# Swapping side chains on a nanobody against a RelE/ParE toxin

The surface this nanobody covers is mostly helical, with a short stretch of strand alongside, and mixes hydrophobic side chains with many charged ones. It belongs to a RelE/ParE family toxin from a type II toxin-antitoxin system of Halomicrobium.

Target: MGEIEAVENVEEWVLRDLKSSSFSDEEREDAVEGIEKVEKDLVTWGRPILKVLTIVEHTGDKTVYRYRDDPLRLFFIRKGETMYCIGVGKRKTTYDRDLDQFSDRADNHPP

Starting nanobody: QVQLQESGGGLVQAGGSLRLSCAASGNTDSILYMGWYRQAPGKEREFVAAIIGDDLTFYADSVKGRFTISRDNAKNTVYLQMNSLKPEDTAVYYCASTFRRYWGQGTQVTVSS

The two are predicted to dock like this:
């Protein structure tokens, strides 16, 4: 048994991200597959969180984690034994601030 | 819990067409993503097509231009229209919802040459 018992998704936010024209069809499917891989790693195989994800921000009382699968980034927050996918982005140029967006989502995640 | 049931599979000649259906039941109020996947014998399950809401569809390169995914939200049903079928399209076709969380039992499509 690992630290995480379930992975859930804020489906509305994730799907809104995937509608962006910046994603190719292959990248959209890669993102969907990536969510499944994180769930398998954390829940099915019980891997430690920091072997699978990287902490990228602390906001309010939440920690934002990132899964990398270049060029994709998946973002998560932890609530107890549940990890929530709160968005998907791509590797950013110098002027992009996906982290700010996902920090705002973390602050606004419903209880 | 979402339950998915595929239908519409069968045997068809190369060049022919089939229409698959995937009916969703259970807690369907928040289903935004529906996808089709397939698995041929001895191969890994692969992506075919997906629809997000009513307005975004996307496809594997191998089926673009031949397959069309569509959705009837009033019936909680997703369709896969498969045209110009080839023997390499032979597989068990599965629908999935909530990304890849819920799966149907699959429906066999066999395309004879």
């Amino acid at each position: 048994m690992g630290e995480i018992e379930a992975v859930e998704n804020v489906e509305e936010w994730v799907l809104r991200d995937l509608k962006s024209s910046s994603f190719s069809d292959e990248e959209r499917e890669d993102a969907v597959e990536g969510i499944e891989k994180v769930e398998k790693d954390l829940v099915t195989w019980g891997r430690p969180i920091l072997k699978v994800l990287t902490i990228v921000e602390h906001t309010g009382d939440k920690t934002v984690y990132r899964y990398r699968d270049d060029p994709l980034r998946l973002f998560f927050i932890r609530k107890g034994e549940t990890m929530y996918c709160i968005g998907v982005g791509k590797r950013k140029t110098t002027y992009d601030r996906d982290l700010d967006q996902f920090s705002d989502r973390a602050d606004n995640h419903p209880p | 819990q979402v339950q998915l049931q595929e239908s519409g599979g069968g045997l068809v000649q190369a060049g022919g067409s089939l229409r698959l259906s995937c009916a969703a039941s259970g807690n369907t109020d928040s289903i935004l993503y529906m996808g089709w996947y397939r698995q041929a014998p001895g191969k890994e399950r692969e992506f075919v097509a997906a629809i997000i809401g009513d307005d975004l569809t996307f496809y594997a390169d191998s089926v673009k231009g031949r397959f069309t995914i569509s959705r009837d939200n009033a019936k909680n049903t997703v369709y896969l229209q498969m045209n110009s079928l080839k023997p390499e399209d032979t597989a068990v076709y599965y629908c999935a919802s909530t990304f890849r969380r819920y799966w149907g039992q699959g429906t066999q499509v066999t395309v004879s040459s």

Every structure and outcome here is computed, with nothing measured in a lab. Each mutant is built on the best design so far, called the parent, and compared with it. Swaps are always in the binder, whose numbering is sequential rather than an antibody scheme.

## Asp55Asn

Asp55, in CDR2, forms a salt bridge with target Lys19. Is uncharged asparagine predicted to be beneficial, detrimental or neutral?

Result: Strongly detrimental. No reliable pose emerges, so there are no new contacts to inspect. This parent may depend on the charge pair.

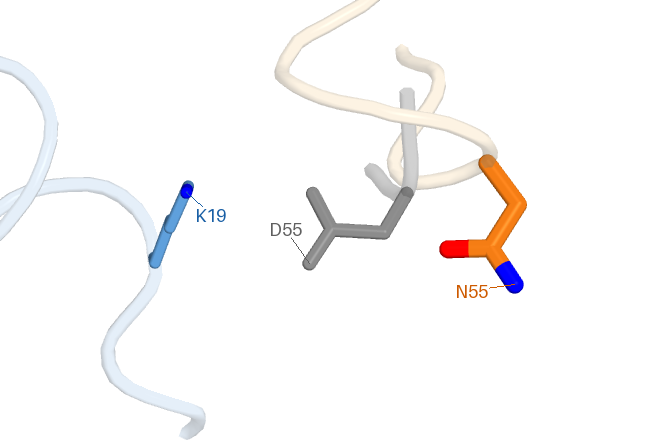
Asp55Asn beside target Lys19, with the old side chain gray, the new one orange and the target residue blue. Dashes in these pictures mark polar contacts in a single prediction; the text follows the consensus of the predictions, so the two can differ.

## Tyr33Arg/Ile52Val

Tyr33 in CDR1 rests against target Val32, and Ile52 in CDR2 against target Leu15. Would these swaps be a step backward?

Result: Yes, predicted binding worsens sharply. The complex cannot be modelled with confidence. Adding charge at one hydrophobic contact or trimming the other could be responsible.

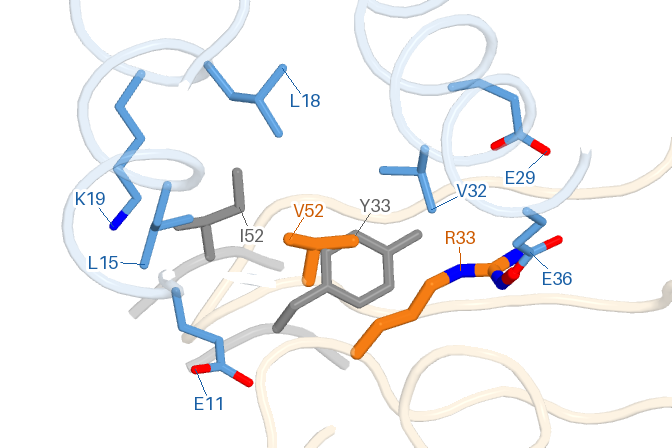
Tyr33Arg/Ile52Val with target residues including Leu15 and Val32.

## Tyr33Phe

This swap removes only the hydroxyl from the ring touching target Val32. What is the expected outcome?

Result: Probably diminished binding. The pose is again uncertain, and the parent's contacts don't explain why the hydroxyl would matter.

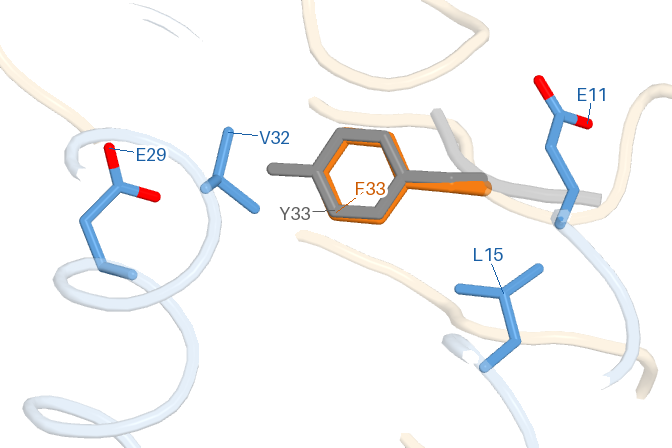
Tyr33Phe with target Glu11, Leu15, Glu29 and Val32.

## Phe58Tyr/Thr98Asn

Phe58 in CDR2 lies across target Asp25, Arg28 and Glu29, while Thr98 in CDR3 grazes target Glu11. Is this pair modelled as affinity-enhancing, affinity-reducing or affinity-neutral?

Result: Affinity-reducing, by a wide margin. With two swaps and no trustworthy pose, the cause stays open.

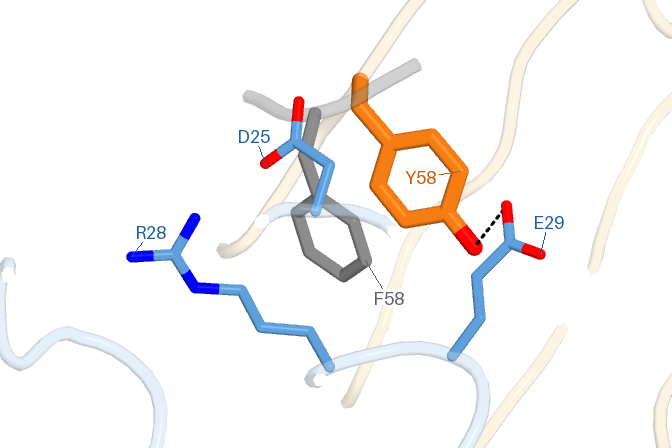
Phe58Tyr with target Asp25, Arg28 and Glu29.

## Leu56Phe

Leu56, in CDR2, sits against target Lys19 and Arg28. What is the predicted effect of an aromatic ring here?

Result: Strongly positive, and this mutant becomes the parent. Phe56 touches the same residues, and its flat face may better cover their long side chains. The gain comes even though binder Asp55 loses its salt bridge to target Lys19.

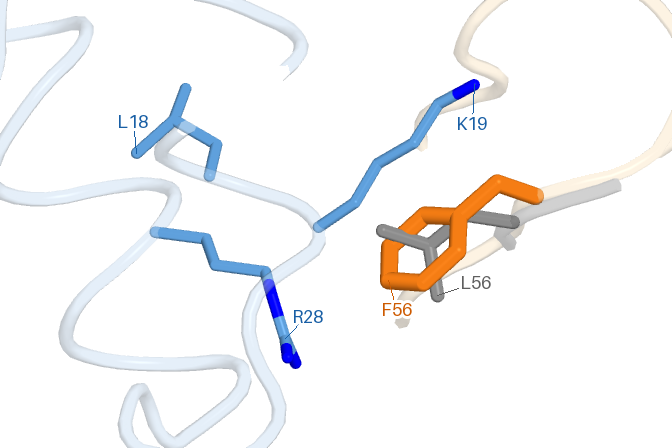
Leu56Phe with target Leu18, Lys19 and Arg28.

## Leu32Lys/Phe58Trp

Leu32 in CDR1 contacts target Glu11 and Leu15, and Phe58 still spans target Asp25, Arg28 and Glu29. Which label fits the prediction: beneficial, detrimental or neutral?

Result: Beneficial, and both swaps are carried forward. Lys32 keeps target Leu15, Trp58 keeps target Asp25 and Arg28, and binder Tyr33 loses touch with target Leu15. A positive charge may suit this acidic surface, or the larger ring may fit better, but neither swap is isolated.

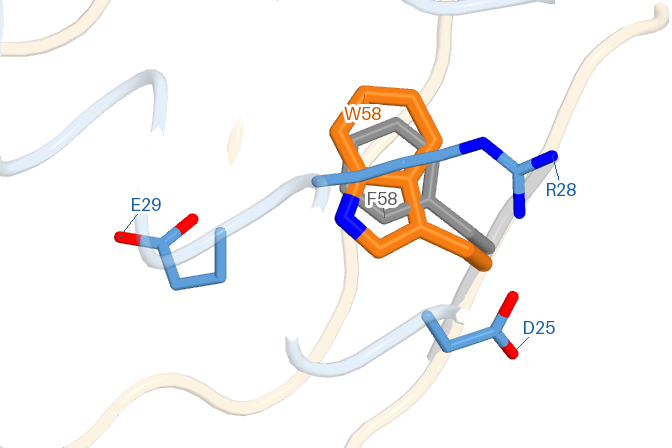
Phe58Trp with target Asp25, Arg28 and Glu29.

## Tyr59His/Arg100Met

Tyr59 in CDR2 skims target Asp25. Arg100 in CDR3 lies along target Val32, Glu33 and Glu36, forming salt bridges to both glutamates and to target Glu29. Would this pair set the binder back?

Result: No, the prediction is more like standing still, and the parent stays. Met100 keeps the packing without the salt bridges, His59 remains peripheral, and binder Tyr37 loses its hold on target Glu29. The arginine's charge seems dispensable.

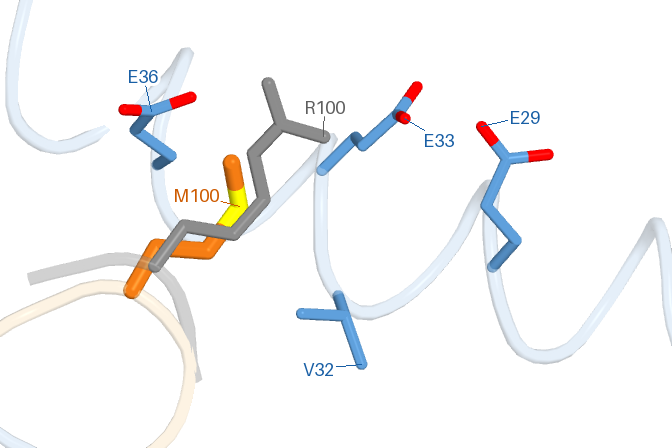
Arg100Met with target Glu29, Val32, Glu33 and Glu36.

## Phe56Asn

Phe56 covers target Lys19 and Arg28. What should we expect from a small, polar replacement?

Result: Probably much weaker binding. Asn56 reaches Lys19 but not Arg28, suggesting that this position needs a broader nonpolar surface.

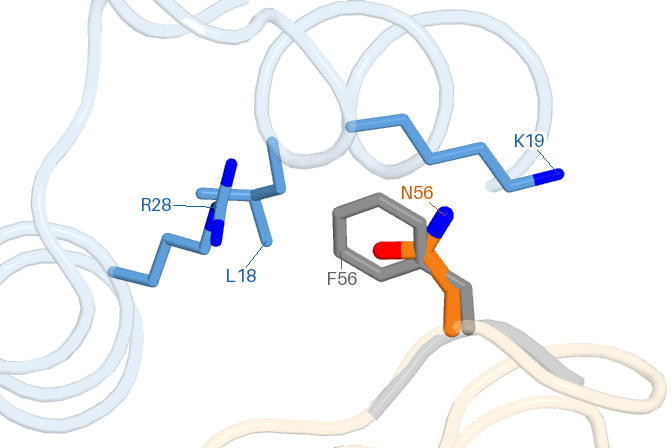
Phe56Asn with target Leu18, Lys19 and Arg28.

## Phe56Leu

The ring against target Lys19 and Arg28 reverts to leucine. Does computed affinity rise, fall or hold?

Result: It falls. Leu56 touches both residues, and binder Trp58 even gains a hydrogen bond to target Glu29. Reaching the same partners is apparently not enough, and the ring's shape may count.

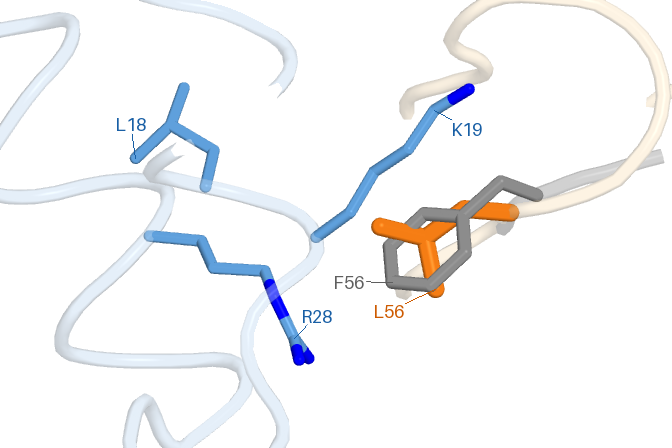
Phe56Leu with target Leu18, Lys19 and Arg28.

## Trp58Phe/Phe99Leu

Trp58 meets target Asp25 and Arg28. Phe99, in CDR3, nestles among target Asn9, Val14, Leu15, Leu18, Val32 and Ile35. What is the predicted effect of shrinking both?

Result: Neutral, so the parent stays. Phe58 regains target Glu29, and Leu99 trades target Leu18 and Ile35 for Glu11. Binder Tyr33 picks up target Leu15, while binder Asp61 nears the like-charged target Glu26. Gains and losses may cancel.

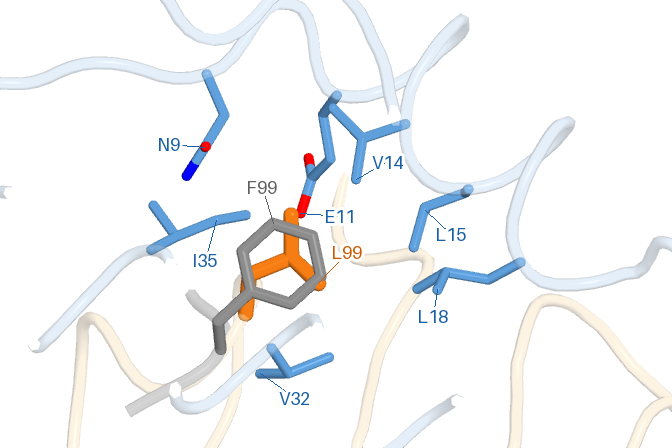
Phe99Leu with target residues including Val14, Leu15, Leu18 and Ile35.

## Lys32Val/Tyr59Ala

Lys32 leans on target Leu15, and Tyr59 only brushes target Asp25. Is the pair predicted to be beneficial, detrimental or neutral?

Result: Detrimental. Val32 and Ala59 keep those same contacts, which leaves the drop unexplained.

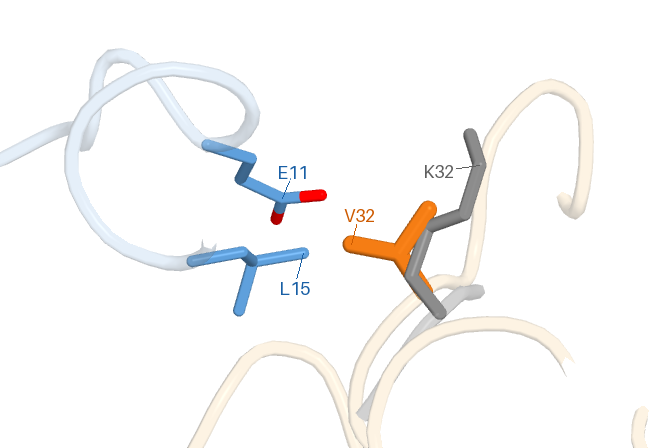
Lys32Val with target Glu11 and Leu15.

## Phe56Met/Arg100Leu

Phe56 rests on target Lys19 and Arg28, while Arg100 pairs with target Glu29, Glu33 and Glu36. Would replacing both be a step backward?

Result: Yes, modelled binding worsens. Both new residues keep their packing partners, but the salt bridges go and binder Phe99 loses target Ile35. Given the earlier swaps at 56, the missing ring is a plausible cause.

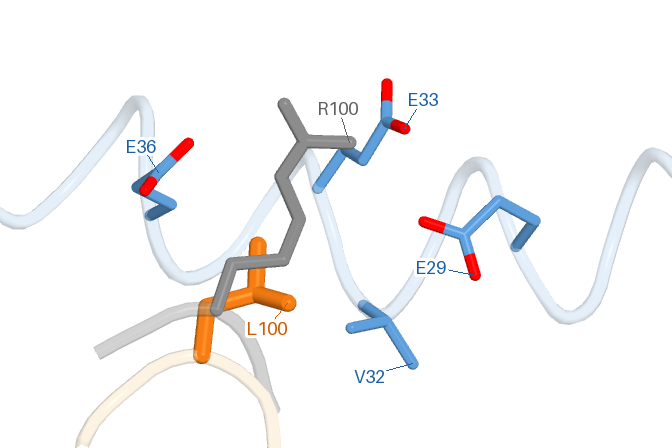
Arg100Leu with target Glu29, Val32, Glu33 and Glu36.

## Phe56His/Trp58His

Phe56 and Trp58 share target Arg28, and touch target Lys19 and Asp25 respectively. What is the expected outcome with smaller, more polar rings?

Result: Probably greatly diminished binding. His56 loses Arg28, while His58 keeps its partners and adds a hydrogen bond to target Glu29. Binder Tyr33 gains target Leu15 and Leu18, and binder Arg100 stops lying against target Glu36. The new contacts seemingly cannot replace the lost hydrophobic surface.

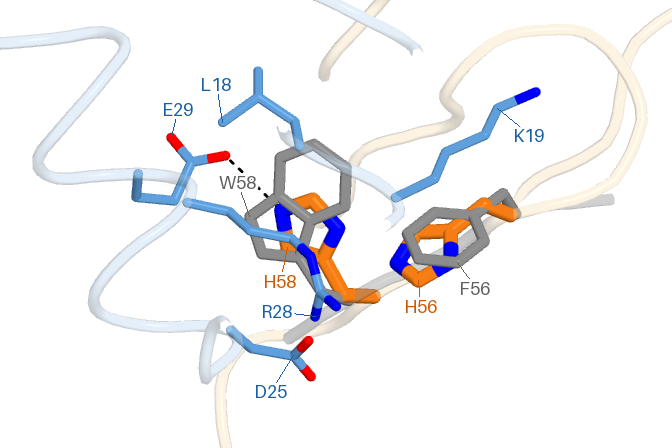
Phe56His/Trp58His with target Leu18, Lys19, Asp25, Arg28 and Glu29.

## Lys32Leu/Phe99Gln

Lys32 touches target Leu15, and Phe99 occupies the hydrophobic patch around target Val14 and Val32. Does this pair enhance, reduce or preserve predicted affinity?

Result: It reduces it. Gln99 hydrogen-bonds to target Asn9 but otherwise keeps only target Ile35. Leu32 adds target Glu11, and binder Arg101 settles against target Glu39. Uncovering the patch is a likely cost, though losing the lysine may contribute.

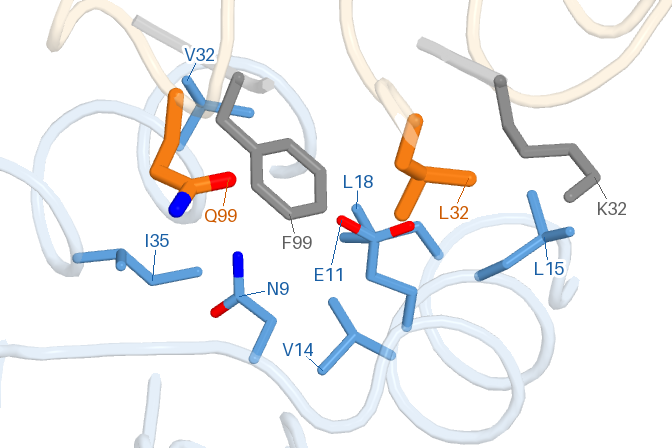
Lys32Leu/Phe99Gln with target residues including Asn9, Glu11, Leu15 and Ile35.

## Ile52Asn

Ile52 contacts target Leu15 and Lys19 in this parent. What is the computed effect of making it polar?

Result: Neutral, and the swap is not kept. Asn52 retains only Leu15. Binder Lys32 shifts from target Leu15 to Glu11, while binder Tyr33 gains contact with the former and a backbone hydrogen bond to the latter. These neighbours may compensate.

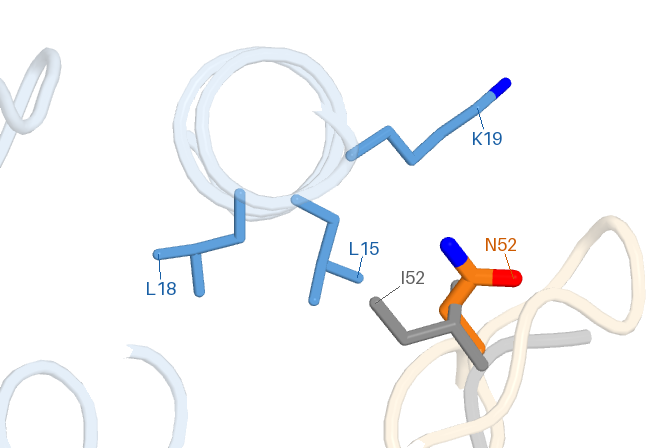
Ile52Asn with target Leu15, Leu18 and Lys19.

## Phe99Leu/Arg100Leu

Phe99 sits in the target's hydrophobic patch, and Arg100 bridges to target Glu29, Glu33 and Glu36. Are two leucines predicted to be beneficial, detrimental or neutral?

Result: Beneficial, and both are kept. Leu99 contacts target Asn9, Glu11, Val14, Leu15 and Val32, Leu100 meets target Val32 and Glu36, and binder Tyr33 regains target Leu15. Each leucine appeared earlier without a gain, but alongside a swap at 56 or 58. They may fit well together, or those earlier partners may have masked a benefit.

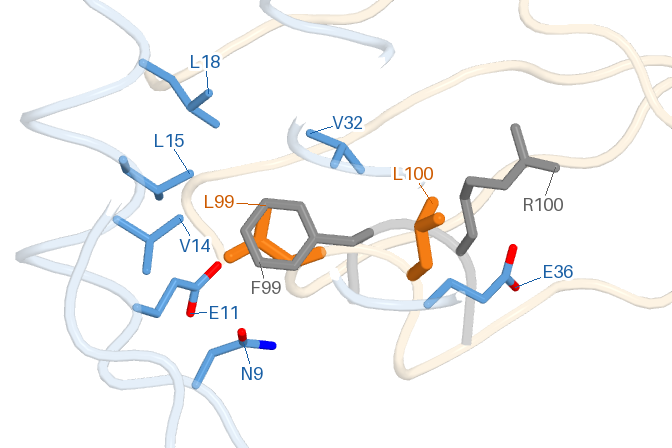
Phe99Leu/Arg100Leu with target residues including Val14, Leu15, Val32 and Glu36.

## What this target wants

The best design overall is Leu32Lys/Leu56Phe/Phe58Trp/Phe99Leu/Arg100Leu, with predicted binding far better than the start.

Final nanobody: QVQLQESGGGLVQAGGSLRLSCAASGNTDSIKYMGWYRQAPGKEREFVAAIIGDDFTWYADSVKGRFTISRDNAKNTVYLQMNSLKPEDTAVYYCASTLLRYWGQGTQVTVSS

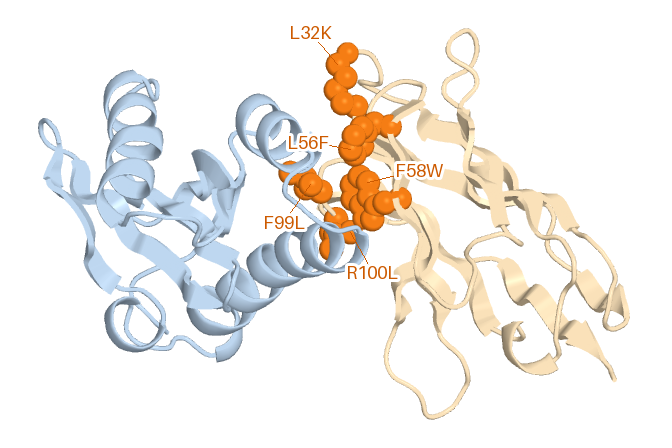
The whole final complex, with the target pale blue, the binder pale orange and side chains that differ from the start as orange spheres.

The predictions most clearly favor phenylalanine at binder position 56, against target Lys19 and Arg28. Beside it, they favor tryptophan or phenylalanine at 58, over target Asp25 and Arg28. In CDR3 they favor a hydrophobic residue at 99 for target Val14, Leu15 and Val32, with leucines at both 99 and 100 doing best despite the nearby glutamates. Lysine at 32 accompanies the better designs, though it is never tested alone.

Unchanged binder residues supply the polar contacts in the final model. Framework Tyr37 hydrogen-bonds to target Glu29, while Arg45 and Lys64 form salt bridges to target Glu36 and Asp25. Binder Arg101 engages target Glu8, Glu39 and the Val7 backbone.

The predictions argue against small or polar residues at 56 and against replacing Tyr33, and more tentatively against a polar residue at 99. On this charged surface, they favor keeping nonpolar contact over trading it for an extra hydrogen bond.